# Designing a minibinder for the YokE-like PH domain-containing protein

The target is the YokE-like PH domain-containing protein.

Target sequence: MREKQSVMRELKQLPTFNMFGTKKEVSYLPEILNPDERVLGLISGFLDGNTWIIALTDRRVIFLDKGMLYGLKQRELPLDKINSISQKRGLLLGSITIQDGASAIKIENIDKGCIGSFVDSLNAAIDSYKFQSSPVVQSSNVSGADEILKFKSLLDQGIITRDEFEIKKRQILGL

Starting binder: SRALPRAMARAFPPFLRRGARYVRGGMSPLAAAQRIAGQMPWEAMVKFALLFELLDSEEEGDEFFLRILRELEEIERQ

This is the structural model for those sequences.
Amino acid sequence: MREKQSVMRELKQLPTFNMFGTKKEVSYLPEILNPDERVLGLISGFLDGNTWIIALTDRRVIFLDKGMLYGLKQRELPLDKINSISQKRGLLLGSITIQDGASAIKIENIDKGCIGSFVDSLNAAIDSYKFQSSPVVQSSNVSGADEILKFKSLLDQGIITRDEFEIKKRQILGL
Amino acid sequence: SRALPRAMARAFPPFLRRGARYVRGGMSPLAAAQRIAGQMPWEAMVKFALLFELLDSEEEGDEFFLRILRELEEIERQ
Repeated sequence: MREKQSVMRELKQLPTFNMFGTKKEVSYLPEILNPDERVLGLISGFLDGNTWIIALTDRRVIFLDKGMLYGLKQRELPLDKINSISQKRGLLLGSITIQDGASAIKIENIDKGCIGSFVDSLNAAIDSYKFQSSPVVQSSNVSGADEILKFKSLLDQGIITRDEFEIKKRQILGL
Repeated sequence: SRALPRAMARAFPPFLRRGARYVRGGMSPLAAAQRIAGQMPWEAMVKFALLFELLDSEEEGDEFFLRILRELEEIERQ
């Protein structure tokens, strides 16, 4: 988790901030981000029948959907799981397809002016991640561990009670 | 048809005035349209931009944006 004002300052530096900065999904980023995780890009697009906010960080691509329940409607794609990225451009809109091996994620209705910089930032982030070589894999983006940290963040902020946190923690740990 | 360019001219006047300035400054109409789309909130951007995706060429995109700008001029003279 990161402090909200610090994250918002970073987001204001992004060229797409005017398009997305007031979206509710964006306000969720401070709770999702690790303390040293930086947001490198922000777009919006149509995926699987819904509009998503899509954030690129120095570690992953984060997908945020309206109506999330306890963050269970978020998706993420670690940078080391991305095999290829392709783009298609129309006159004013475009799409990005991200391949993670056996499947593909296609994001449509993206502002064409945003696609190039987002893909460039994504490729640069992947290169930086892989240039650090293949050291100890951060063993999980395992959703269970990330979920516990997220719920601990909510507890610390007073959004949920300790009872609610303990119930969720036991559920995630299989206890 | 004139109805669609007129509807767009009514929906996006401040952005279109900016686009018109870009075109007068030498920017191609479609490039100007792309630039002002990037300045819109996402919902407005999608509404503005989706109609261009019905077109088959950049030349048609240039022509369509110029029609929108012409309709804006006519509306604002009234």

Every structure and binding outcome here is a computed prediction, not a laboratory measurement.

## Round 1

Determine whether binding rises after Met40Leu and Ala49Thr in the starting binder.

Result: No, predicted binding falls sharply. Originally, binder Met40, in a loop, grazes target Met19, while Ala49 on helix 4 nestles against target Leu92 and Leu93. The variant cannot be placed reliably. Threonine's polar, branched side chain may fit poorly against those leucines, but either mutation could be responsible.

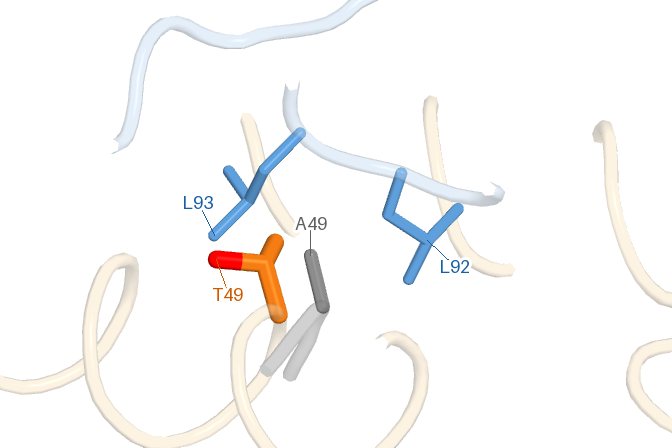
Ala49Thr beside target Leu92 and Leu93, with the old side chain gray, the new one orange and target residues blue. Each close-up shows one of several predicted models, with close polar atoms joined by dashes; the text counts only contacts that most of the models share.

## Round 2

How do Trp42Tyr and Met45Trp change affinity for the target?

Result: They are predicted to raise it greatly, making this the running best. On helix 4, Tyr42 keeps tryptophan's contacts with target Phe20, Ser44 and Thr51, loses Gly45, and adds hydrogen bonds to the backbone of Ser44 and Asn109. Binder Trp45 trades methionine's packing against target Met19, Leu93 and Asp111 for contact with Leu92 and a hydrogen bond to Asp111. The new hydrogen bonds may explain the gain, though neither mutation is tested alone.

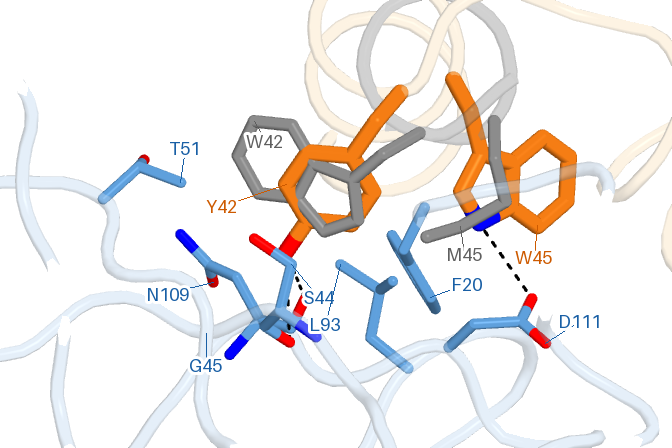
Trp42Tyr and Met45Trp among target residues including Phe20, Ser44, Asn109 and Asp111.

## Round 3

If Leu50Phe and Phe52Tyr were made, would you expect a stronger or weaker binder?

Result: Much weaker, by prediction. In the running best, helix 4 sets Leu50 against target Leu93, and Phe52 against target Leu91 and Leu92. Extra bulk or a hydroxyl might disturb this hydrophobic patch, but the variant's placement is too uncertain to tell.

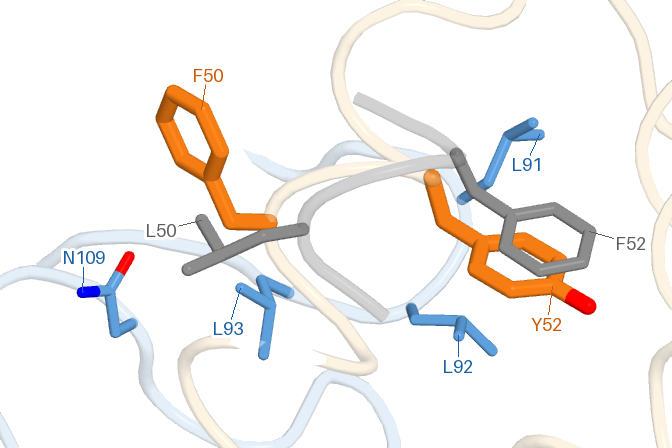
Leu50Phe and Phe52Tyr with target Leu91, Leu92, Leu93 and Asn109.

## Round 4

Determine whether binding rises after Gly38Leu and Leu55Trp.

Result: No, computed binding drops steeply. Beforehand, Gly38 on binder helix 3 brushes target Met19, and binder loop residue Leu55 meets target Leu91. Both replacements are larger, so crowding is plausible, although no dependable complex emerges to show it.

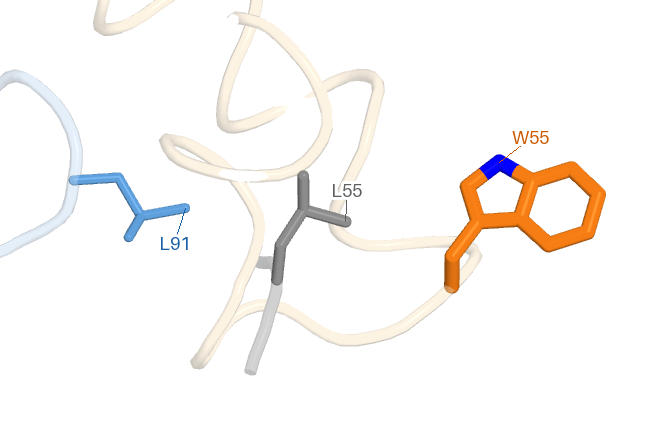
Leu55Trp near target Leu91, overlaid on the earlier design's pose.

## Round 5

How do Tyr42Ile and Phe48Val change affinity?

Result: They lower predicted affinity substantially. Binder Ile42 keeps only target Phe20, losing tyrosine's other packing and its hydrogen bonds. Further along helix 4, Val48 loses phenylalanine's faint contact with target Leu92, and binder Phe52 leaves target Leu91. Isoleucine's shorter reach and lack of a hydroxyl are a likely cause.

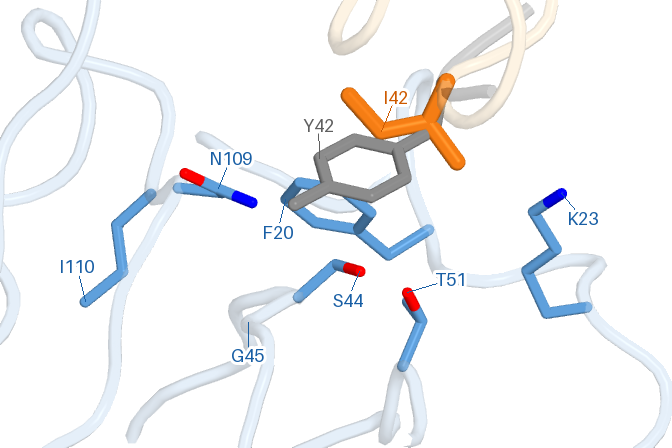
Tyr42Ile among target residues including Phe20, Ser44, Thr51 and Asn109.

## Round 6

With Trp45Met and Leu51Pro, would you expect a stronger or weaker binder?

Result: Stronger in the prediction, and both mutations enter the running best. Restored Met45 gives up tryptophan's hydrogen bond and target Leu92 contact to lie against target Met19, Leu93 and Asp111 again. Binder position 51 makes no lasting contact before or after. Elsewhere, binder Leu30 reaches target Leu91, the Gly38 backbone bonds to target Asn18, Tyr42 shifts its packing from target Phe20 to Asn109, and binder Phe52 leaves target Leu91. Proline often bends helices and might reposition helix 4, but its contribution is not isolated.

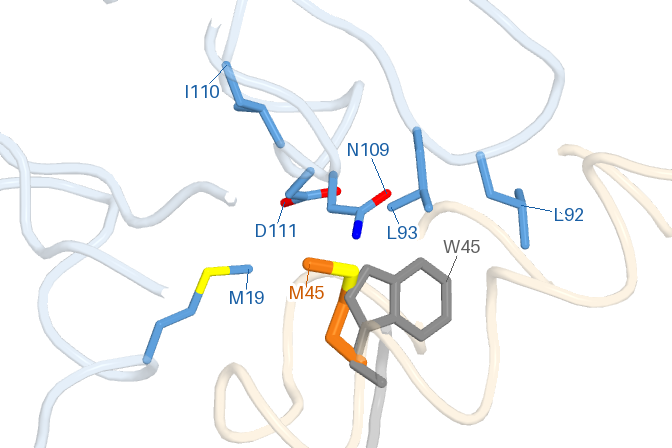
Trp45Met among target residues including Met19, Leu92, Leu93 and Asp111.

## Round 7

Determine whether binding rises after Glu43Lys and Phe52Tyr.

Result: No, modelled binding stays about flat, and the running best stands. Reversing the charge at binder position 43 removes a salt bridge to target Lys23. Binder Tyr52 keeps target Leu92 and adds Leu91, while binder Glu53 loses target Gly90 and its bonds to the Leu91 and Leu92 backbone. Either these changes matter little or they offset each other.

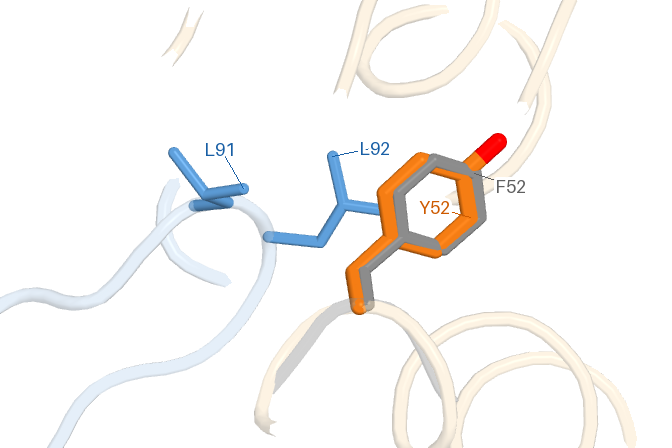
Phe52Tyr beside target Leu91 and Leu92.

## Round 8

How do Tyr42Phe and Ala49Val change affinity?

Result: Expected affinity falls a long way, and the binder finds no reliable placement. Phenylalanine lacks the hydroxyl through which binder Tyr42 bonds to the target Asn109 backbone. Valine adds branching where Ala49 meets target Leu92 and Leu93. Either seemingly conservative mutation could be costly.

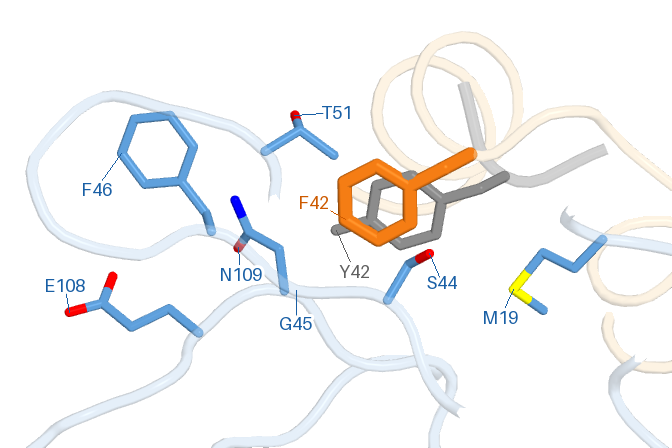
Tyr42Phe among target residues including Met19, Ser44, Thr51 and Asn109.

## Round 9

If Glu53Gln and Gly61Val were made, would the binder be stronger or weaker?

Result: Far weaker, as modelled. Glu53 on binder helix 4 touches target Gly90 and Leu93 and hydrogen-bonds to the backbone of Leu91, Leu92 and Leu93. Glutamine retains only the Leu93 packing. On helix 5, Val61 firms up glycine's slight contact with target Leu91, but binder Leu30, Ala33 and Leu55 lose that loop. A carboxylate probably suits its backbone NH groups better than a neutral amide does, though valine may also displace neighbours.

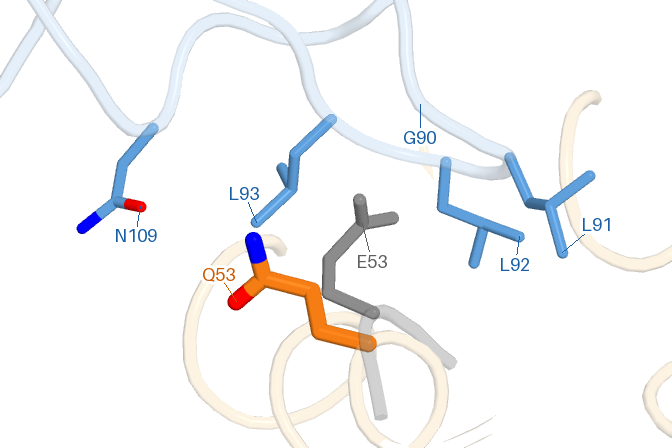
Glu53Gln with target Gly90, Leu91, Leu92, Leu93 and Asn109.

## Round 10

Determine whether binding rises after Tyr42Ser and Phe52Glu.

Result: No, predicted binding falls heavily, leaving no trustworthy complex. Serine is probably too short to replace binder Tyr42 against target Ser44, Thr51 and Asn109, despite its hydroxyl. Glutamate puts a charge where binder Phe52 meets the target's hydrophobic Leu92.

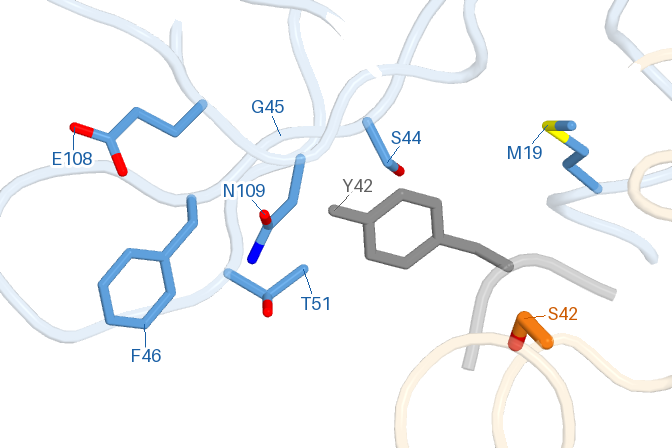
Tyr42Ser overlaid on the earlier design's pose, near target Met19, Ser44, Thr51 and Asn109.

## Round 11

How do Leu50Ala and Ile75Leu change affinity?

Result: They leave predicted affinity roughly unchanged, and neither is kept. Binder Ala50 loses leucine's contact with target Leu93, and the Gly38 bond to target Asn18 disappears. Position 75, on binder helix 5, has no steady contact either way. Leu50's packing therefore seems dispensable.

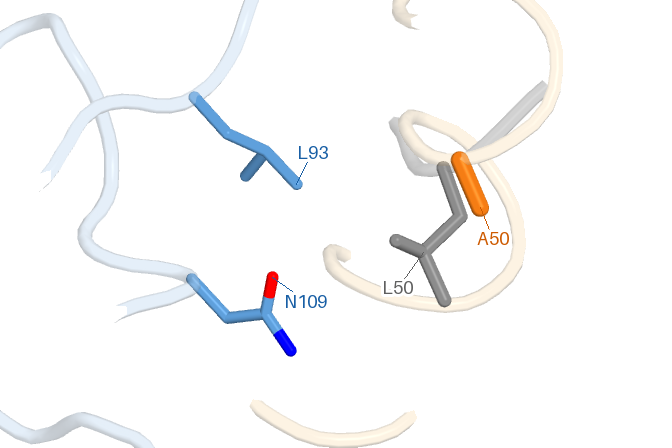
Leu50Ala beside target Leu93 and Asn109.

## Round 12

Would Gly38Ser and Ala49Leu give a stronger or weaker binder?

Result: A much weaker one is predicted. Binder Ser38 loses the backbone bond to target Asn18 and only skims Met19 and Asp111. Binder Leu49 still meets target Leu92 and Leu93, but Ala33 and Phe48 lose target Leu92, and Met45 loses target Met19. New contacts from binder Gln34 and Glu53 do not compensate. The larger leucine may prop the surfaces apart.

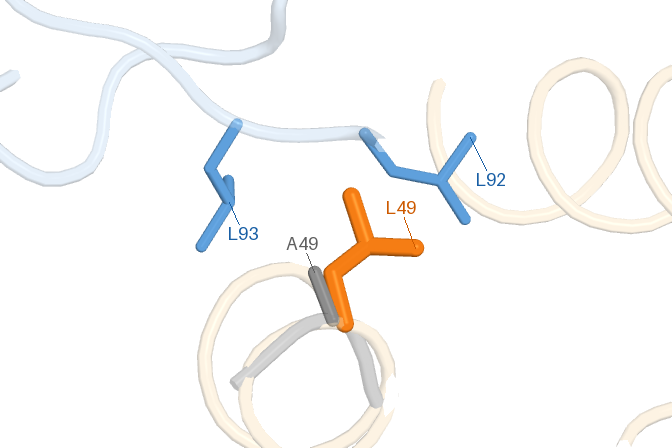
Ala49Leu beside target Leu92 and Leu93.

## Round 13

Determine whether binding rises after Ala49Trp and Phe52Tyr.

Result: No, computed binding falls severely, and the arrangement becomes uncertain. Both original binder residues touch target Leu92. Since Phe52Tyr is tolerated in round 7, the likelier cause is tryptophan's bulk in alanine's small space.

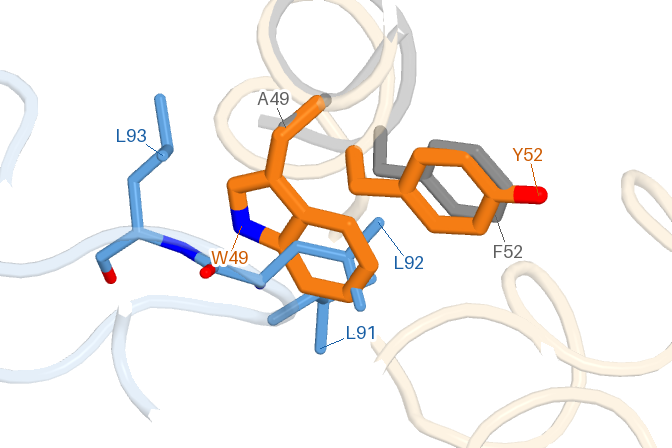
Ala49Trp and Phe52Tyr overlaid on the earlier design's pose, with target Leu91, Leu92 and Leu93.

## Round 14

How do Tyr42His and Glu53Tyr change affinity?

Result: They greatly lower modelled affinity, and no convincing complex forms. In the running best, both binder side chains hydrogen-bond to the target backbone. Histidine may not reach target Asn109, and tyrosine is unlikely to replace a carboxylate along target Leu91 to Leu93.

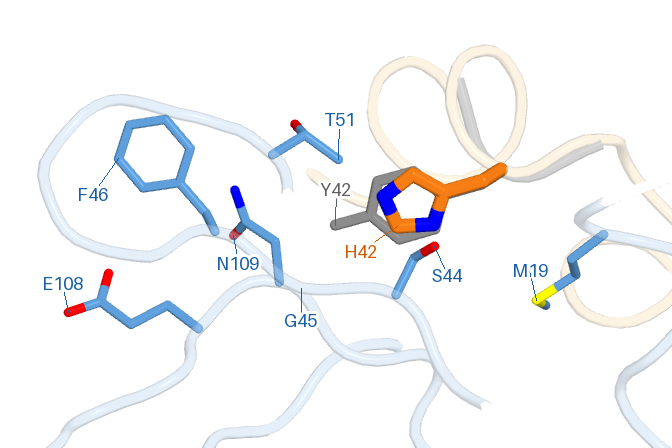
Tyr42His overlaid on the earlier design's pose, near target Met19, Ser44, Thr51 and Asn109.

## Round 15

If Gln34Tyr and Phe52Val were made, would you expect stronger or weaker binding?

Result: Far weaker binding is predicted. Binder Gln34, on helix 3, and Phe52 both rest against target Leu92. Enlarging one and shrinking the other may spoil that fit, but without a reliable structure the contacts cannot settle it.

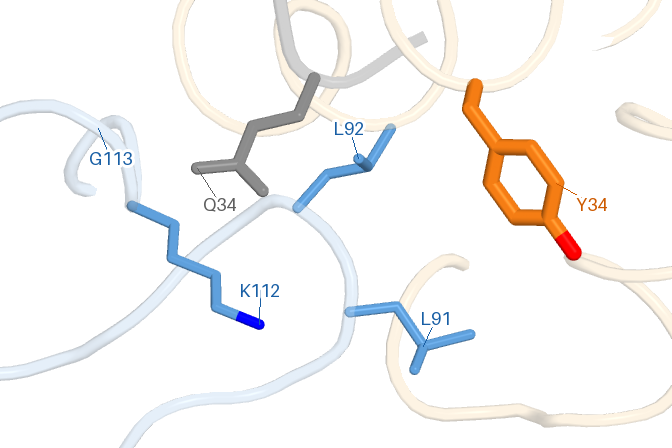
Gln34Tyr overlaid on the earlier design's pose, with target Leu91, Leu92, Lys112 and Gly113.

## Round 16

Determine whether binding rises after Ala49Phe and Leu50Thr.

Result: No, expected binding drops sharply, with no clear placement on the target. Both original binder residues touch target Leu93. Because trimming Leu50 costs little in round 11, crowding by Phe49 is the more plausible cause, although threonine could also unsettle the helix.

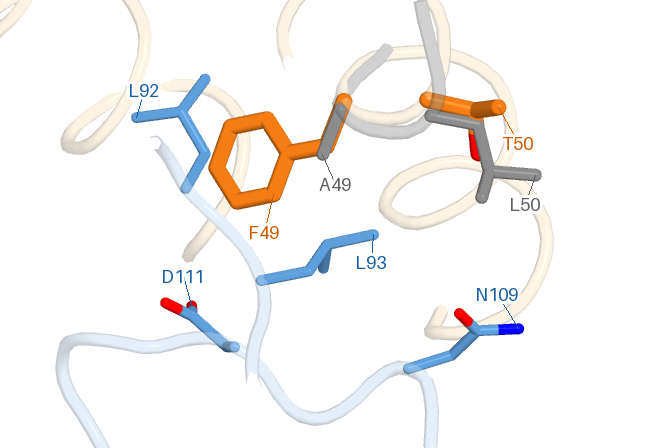
Ala49Phe and Leu50Thr with target Leu92, Leu93, Asn109 and Asp111.

## What this target wants

The overall best comes from round 6. It differs from the start by Trp42Tyr and Leu51Pro and is predicted to bind far better.

Final binder: SRALPRAMARAFPPFLRRGARYVRGGMSPLAAAQRIAGQMPYEAMVKFALPFELLDSEEEGDEFFLRILRELEEIERQ

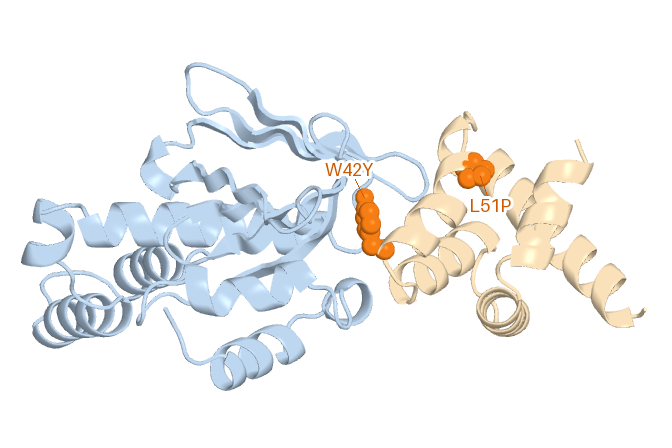
The final complex, with the target pale blue, the binder pale orange, and the side chains from Trp42Tyr and Leu51Pro as orange spheres.

The predictions favor a binder whose helix 4 hydrogen-bonds to the target backbone: Tyr42 offers a ring and hydroxyl to target Asn109, and Glu53 a carboxylate to the target's Leu91 to Leu93 loop. They also favor hydrophobic cover for those leucines from binder Met45, Phe52 and Leu55, around a small Ala49. Binder Glu43 and Leu50 appear less essential, and position 52 can accept tyrosine.

Because mutations come in pairs, individual roles remain inferences. Still, the predictions argue against enlarging binder Ala49 or Gly38, replacing Tyr42 or Glu53, or removing the aromatic ring at position 52.